# Designing a nanobody against a Virgibacillus glutaredoxin family protein

Target, a glutaredoxin family protein from Virgibacillus: MNERNVIVYVSDDCSQCDKLLAHLNTLNVNFQTKNVSENHEYMEQLQEKGVFGTPVTFVDDQMVLGLQKNKINRILSAGNQGSTFFSSEYGSY

Starting nanobody, numbered sequentially like the target: QVQLQESGGGLVQPGGSLRLSCAASGSISSIELSGWYRQPPGKQREWVATIYSDGNTFYADSVKGRFAISRDNAKNTVYLQMNDLKPEDTAVYYCNALINGRISWGQGTQVTVSS

Predicted structure:
Amino acid sequence: MNERNVIVYVSDDCSQCDKLLAHLNTLNVNFQTKNVSENHEYMEQLQEKGVFGTPVTFVDDQMVLGLQKNKINRILSAGNQGSTFFSSEYGSY
Amino acid sequence: QVQLQESGGGLVQPGGSLRLSCAASGSISSIELSGWYRQPPGKQREWVATIYSDGNTFYADSVKGRFAISRDNAKNTVYLQMNDLKPEDTAVYYCNALINGRISWGQGTQVTVSS
């Protein structure tokens, strides 16, 4: 079971993106970055999902719009649990 | 747990109008993002329109100027006003919403535009 797929869509000249990436680095989380300024296909992927703007963080099947550090923290804590290694009282993936 | 229910579909003549509704129920904190998608007969589902919690809207080129997405936060409901309908708008229309970090989908409502 591989539920800890973290992907962050970012763009050039995006201060919120920089802050988000810095936050993820402080959490010591492995993540993949997709820069929509460097590859137009990444912007098309977002637009097909109805998303217009960066940053956007995907943790498995969950989506976090913009710079929402607390929401990211909550999802990653639940994701650790969904990876069958968590210690939370709440257990659904 | 969040549930979405579409309504307002039906049979309409070309040039006509319909308004779709997408009502969210359950444990709803807020709808950060909601959208309408459609699946034409024999084709893959495609994006139609998006509305953000701040009211910003985005539309697929094929519906710009004819469709309008809106929301009523007090009712946890998102609307799609469809004007100047064309046969190629025939599809099952689905709504989705980003609520509590998860995307929920509705079951779909049929829109048929027939001359």

Every structure and effect on binding here is a computational prediction rather than a measurement.

## 1. L33->I and L98->K

Problem: Suppose we might order this double mutant. Is it predicted to bind better or worse than the starting design?

Solution: Far worse, so the start remains our working design. Binder L33 (CDR1) rests against target L65, and L98 (CDR3) against target M63 and L65. The mutant has no reliable docked arrangement. Putting a charge on this hydrophobic patch is plausibly costly, but we cannot separate the substitutions.

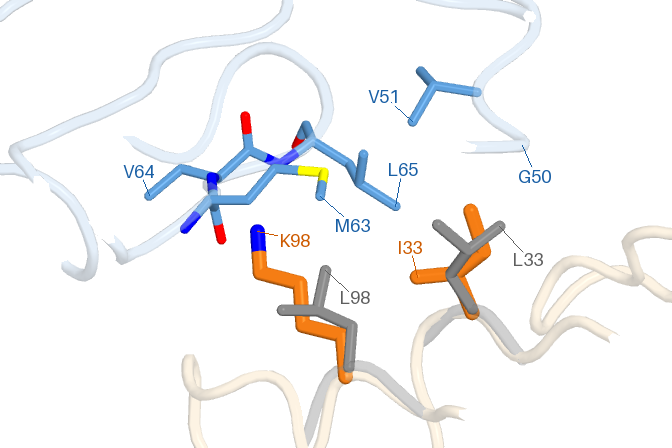
L33->I and L98->K overlaid on the earlier pose near target M63 and L65, with old side chains gray, new ones orange and target residues blue. Here and below, any dashes link polar atoms that lie close in one sampled model; the text goes by what most predictions agree on, which may be fewer bonds.

## 2. F58->L

Problem: Which direction does predicted binding move with F58->L?

Solution: Sharply downward. Binder F58 (CDR2) lies against target F52, and with leucine the complex becomes uncertain. Leucine is hydrophobic too, so the flat ring may be what matters.

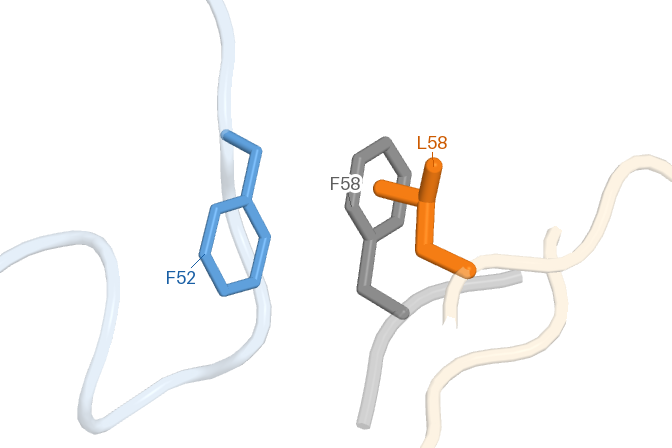
F58->L beside target F52.

## 3. Y52->N

Problem: After Y52->N, is the nanobody expected to bind more or less avidly?

Solution: Less avidly, it seems. Binder Y52 (CDR2) hydrogen-bonds to the backbone of target F52 and touches target L65. The mutant has no dependable placement. Asparagine can hydrogen-bond, but probably lacks the reach and nonpolar surface.

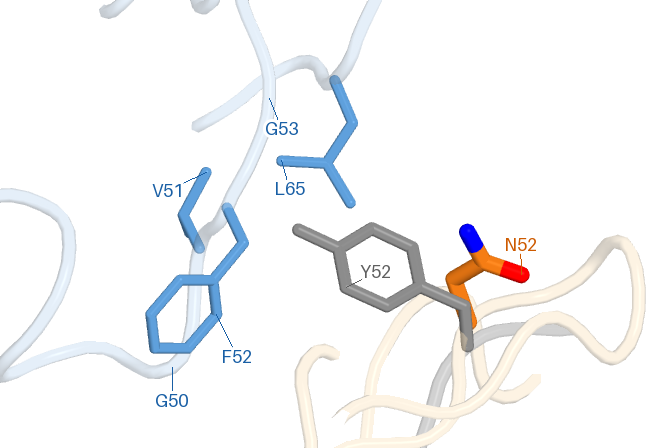
Y52->N near target F52 and L65.

## 4. I103->G

Problem: Should we expect better or worse binding from I103->G?

Solution: Much worse. Binder I103 (CDR3) leans on target M63, and the mutant no longer docks convincingly. Glycine removes the side chain and frees the backbone, which may loosen CDR3.

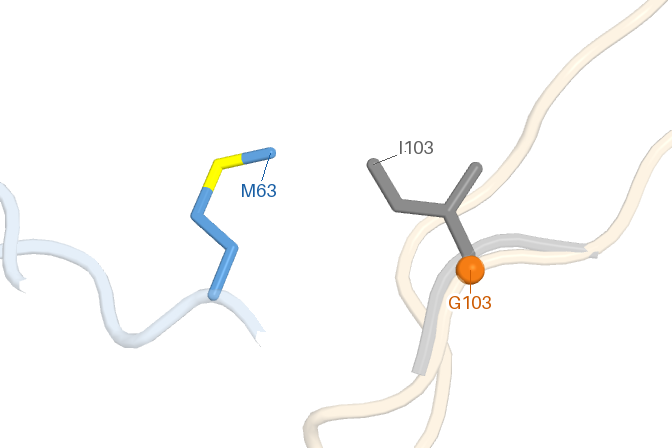
I103->G overlaid on the earlier pose beside target M63.

## 5. L33->I and G101->P

Problem: Where does predicted binding go with this pair?

Solution: Steeply down. Binder L33 contacts target L65, while G101 (CDR3) hydrogen-bonds to target M63, backbone to backbone. The mutant's position is unresolved. Proline restricts the backbone and lacks an amide hydrogen, so it could disrupt that pairing. However, L33->I is present in both failed pairs and could be responsible.

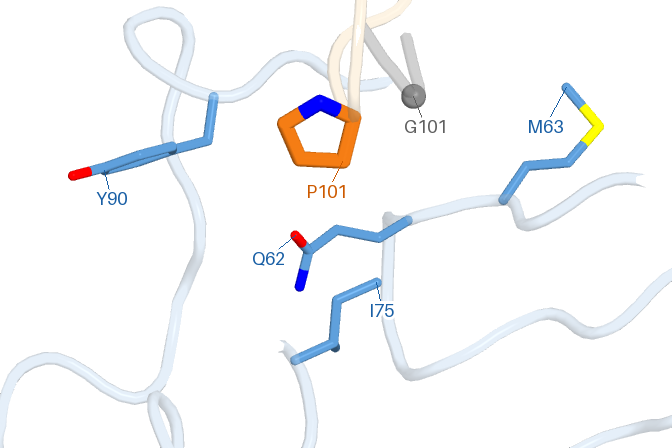
G101->P near target Q62, M63 and I75.

## 6. L33->T

Problem: Does the modelled nanobody bind more or less avidly after L33->T?

Solution: Far less avidly, it seems. No trustworthy complex emerges. Threonine is shorter and more polar than leucine, and probably covers target L65 poorly. Like isoleucine, it also branches next to the backbone.

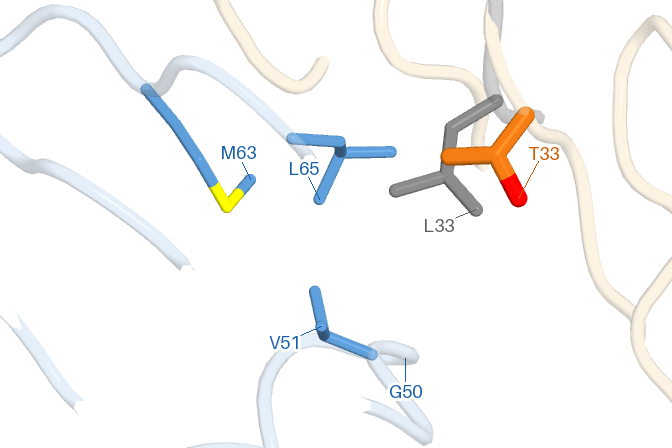
L33->T near target M63 and L65.

## 7. Y52->V

Problem: Would a Y52->V mutant be predicted to bind better or worse?

Solution: Far worse. The docking is again uncertain. Valine is nonpolar, but its short side chain cannot hydrogen-bond to the backbone of target F52 and may fall short of target L65.

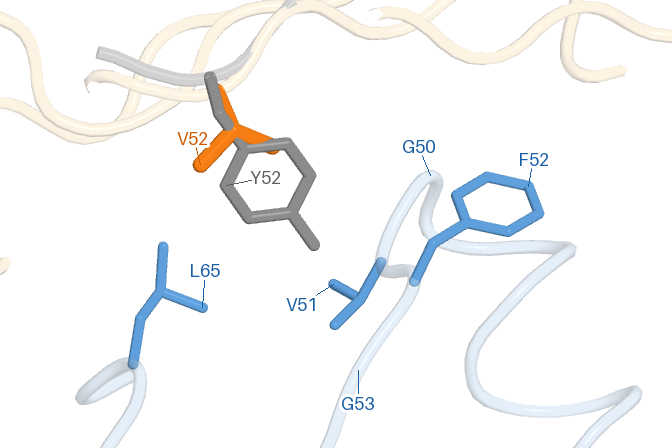
Y52->V overlaid on the earlier pose near target F52 and L65.

## 8. Y52->M

Problem: Which way does Y52->M move computed binding?

Solution: Strongly downward. Methionine is longer than valine, yet gives no settled complex either. Length and hydrophobicity apparently cannot replace tyrosine's ring and hydroxyl against target F52 and L65.

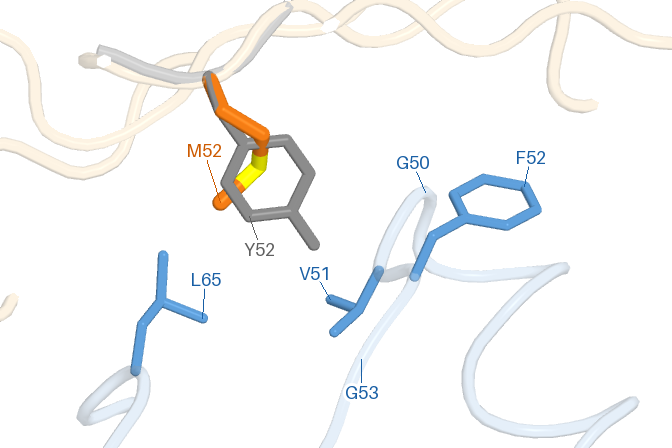
Y52->M overlaid on the earlier pose near target F52 and L65.

## 9. F58->Q

Problem: After F58->Q, is predicted binding more or less avid?

Solution: Much less avid. The mutant cannot be placed reliably. Polar glutamine and nonpolar leucine both fare badly, strengthening the inference that target F52 favors an aromatic partner.

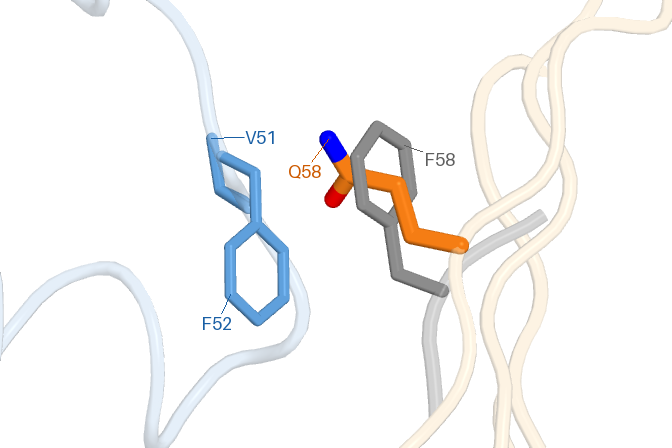
F58->Q near target V51 and F52.

## 10. I28->V and I103->V

Problem: Would we order this double mutant expecting better or worse binding?

Solution: Better; predicted binding improves, and this becomes the working design. Binder position 28 (CDR1) has no persistent target contact before or after. V103 only grazes target M63, where isoleucine packed against it. These contacts do not explain the gain, and neither substitution can take sole credit. Close packing at 103 appears dispensable, so glycine's problem may have been flexibility.

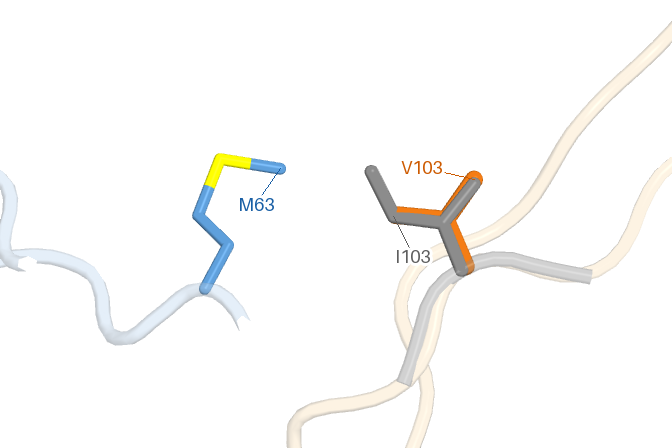
I103->V beside target M63.

## 11. N100->D

Problem: In which direction does N100->D shift predicted binding?

Solution: Upward, and we carry it forward. Binder N100 (CDR3) merely brushes target Q62, K71 and R74, whereas D100 forms a salt bridge with R74. Aspartate is nearly the same size, so its negative charge beside this basic helix is the likely benefit.

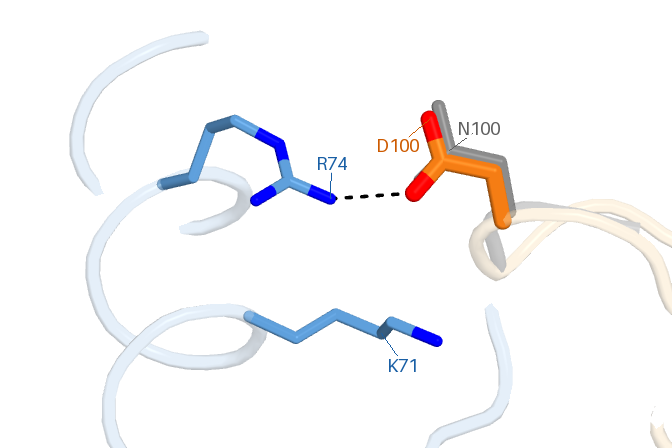
N100->D near target K71 and R74.

## 12. L33->D

Problem: With L33->D added, should we expect more or less avid binding?

Solution: Far less avid. Leucine's contact with target L65 gives way to an uncertain complex. Aspartate suits binder position 100, but here it would probably bury a charge against a hydrophobic surface.

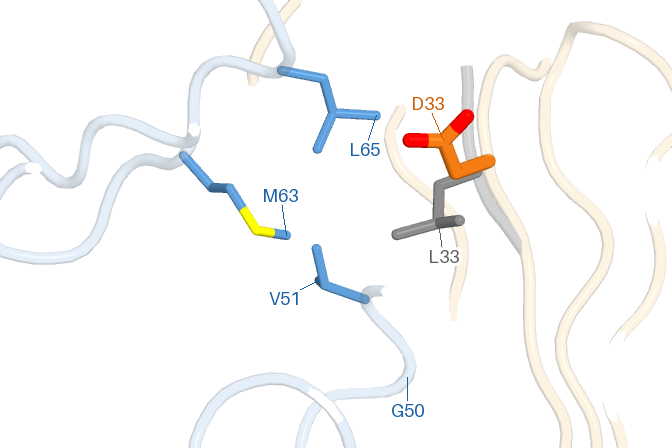
L33->D overlaid on the earlier pose near target M63 and L65.

## 13. G101->A

Problem: Is G101->A predicted to bind better or worse than the working design?

Solution: Better, so alanine joins the working design. The backbone hydrogen bond to target M63 persists, and no new contact appears. Alanine may steady the loop while keeping the amide hydrogen that proline lacks.

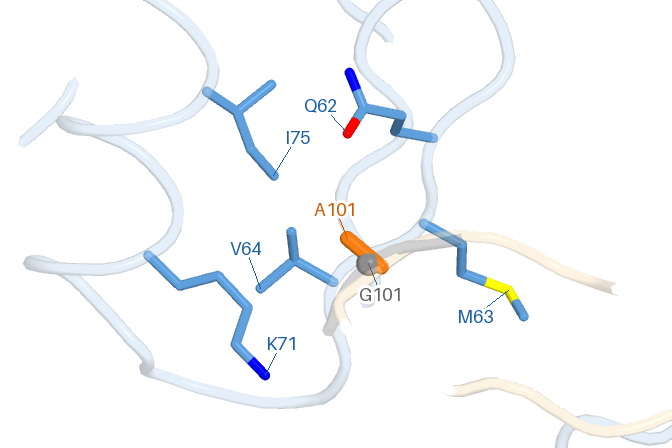
G101->A near target Q62, M63 and V64.

## 14. R102->Q

Problem: Where does modelled binding move with R102->Q?

Solution: Nowhere much; it stays about flat, and we keep arginine. Binder R102 (CDR3) forms a salt bridge with target D61 and lies along target Q62. Glutamine retains only the Q62 contact, suggesting that the bridge contributes little overall.

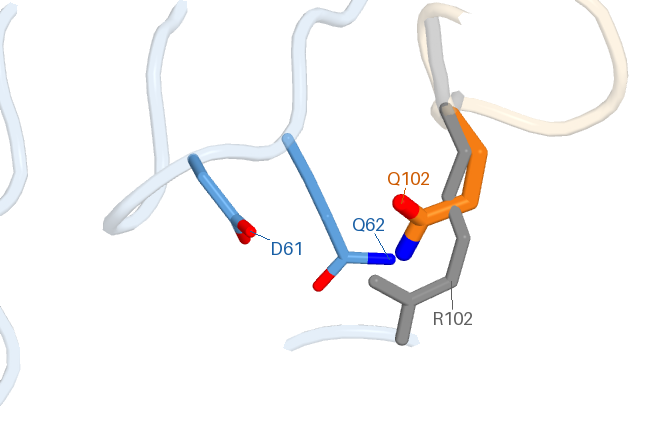
R102->Q beside target D61 and Q62.

## 15. Y52->I

Problem: After Y52->I, is the computed binding more or less avid?

Solution: Less avid, it seems. In the working design, binder Y52 packs against target F52 and L65 and hydrogen-bonds to the F52 backbone. Isoleucine maintains no lasting target contact, again suggesting that tyrosine's reach and chemistry matter.

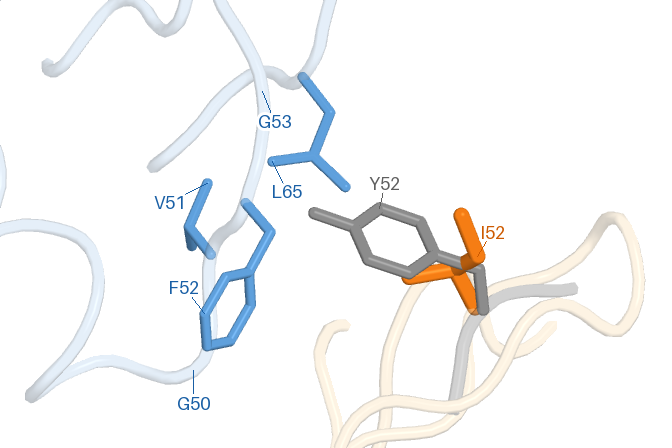
Y52->I near target F52 and L65.

## 16. R102->Y

Problem: If we ordered R102->Y, would we expect better or worse binding?

Solution: Neither; the prediction is about the same, so arginine stays. Tyrosine gives up the salt bridge to target D61, but still lies along target Q62 and now hydrogen-bonds to it. That shared packing may be why quite different side chains serve here.

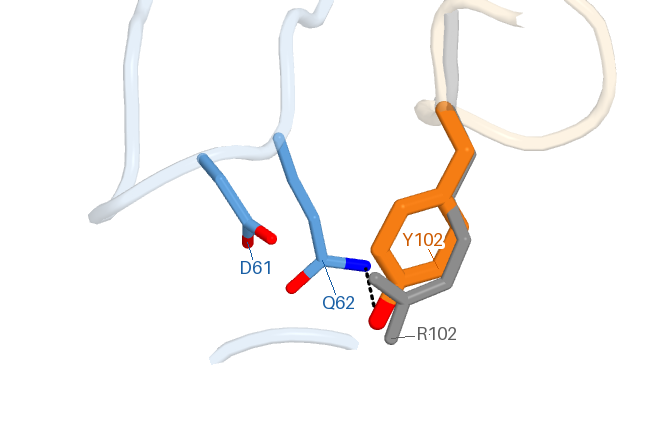
R102->Y beside target D61 and Q62.

## What the target wants

The best design carries I28->V, N100->D, G101->A and I103->V, and is predicted to bind far better than the start.

Final sequence: QVQLQESGGGLVQPGGSLRLSCAASGSVSSIELSGWYRQPPGKQREWVATIYSDGNTFYADSVKGRFAISRDNAKNTVYLQMNDLKPEDTAVYYCNALIDARVSWGQGTQVTVSS

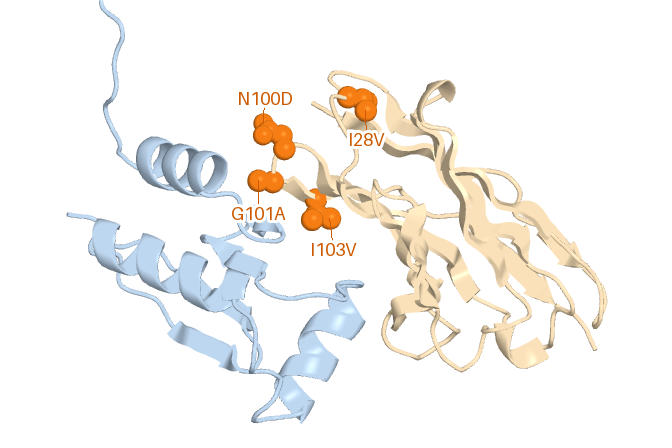
The final complex, with the target pale blue, the binder pale orange and side chains that differ from the start as orange spheres.

The predictions favor aromatic residues around the target's F52 loop: tyrosine at binder position 52 and phenylalanine at 58. They favor leucine at binder 33 against target L65. Binder L98 covers target M63 and L65, though it is never changed alone.

In CDR3, the predictions favor aspartate at 100 facing target R74, and alanine at 101 pairing with the backbone of target M63. Position 102 accepts arginine, glutamine or tyrosine along target Q62, and 103 accommodates valine.

Other modelled contacts go untested. Binder E32 meets target Q68 and K71, Y37 and T50 hydrogen-bond to the target backbone around K49 and G50, and W47 rests on target G50 and F52.

The predictions argue against losing the ring at binder 52 or 58, putting short polar or charged residues at 33, and placing glycine at 103. Isoleucine at 33, lysine at 98 and proline at 101 are also suspect, although the evidence comes only from double mutants.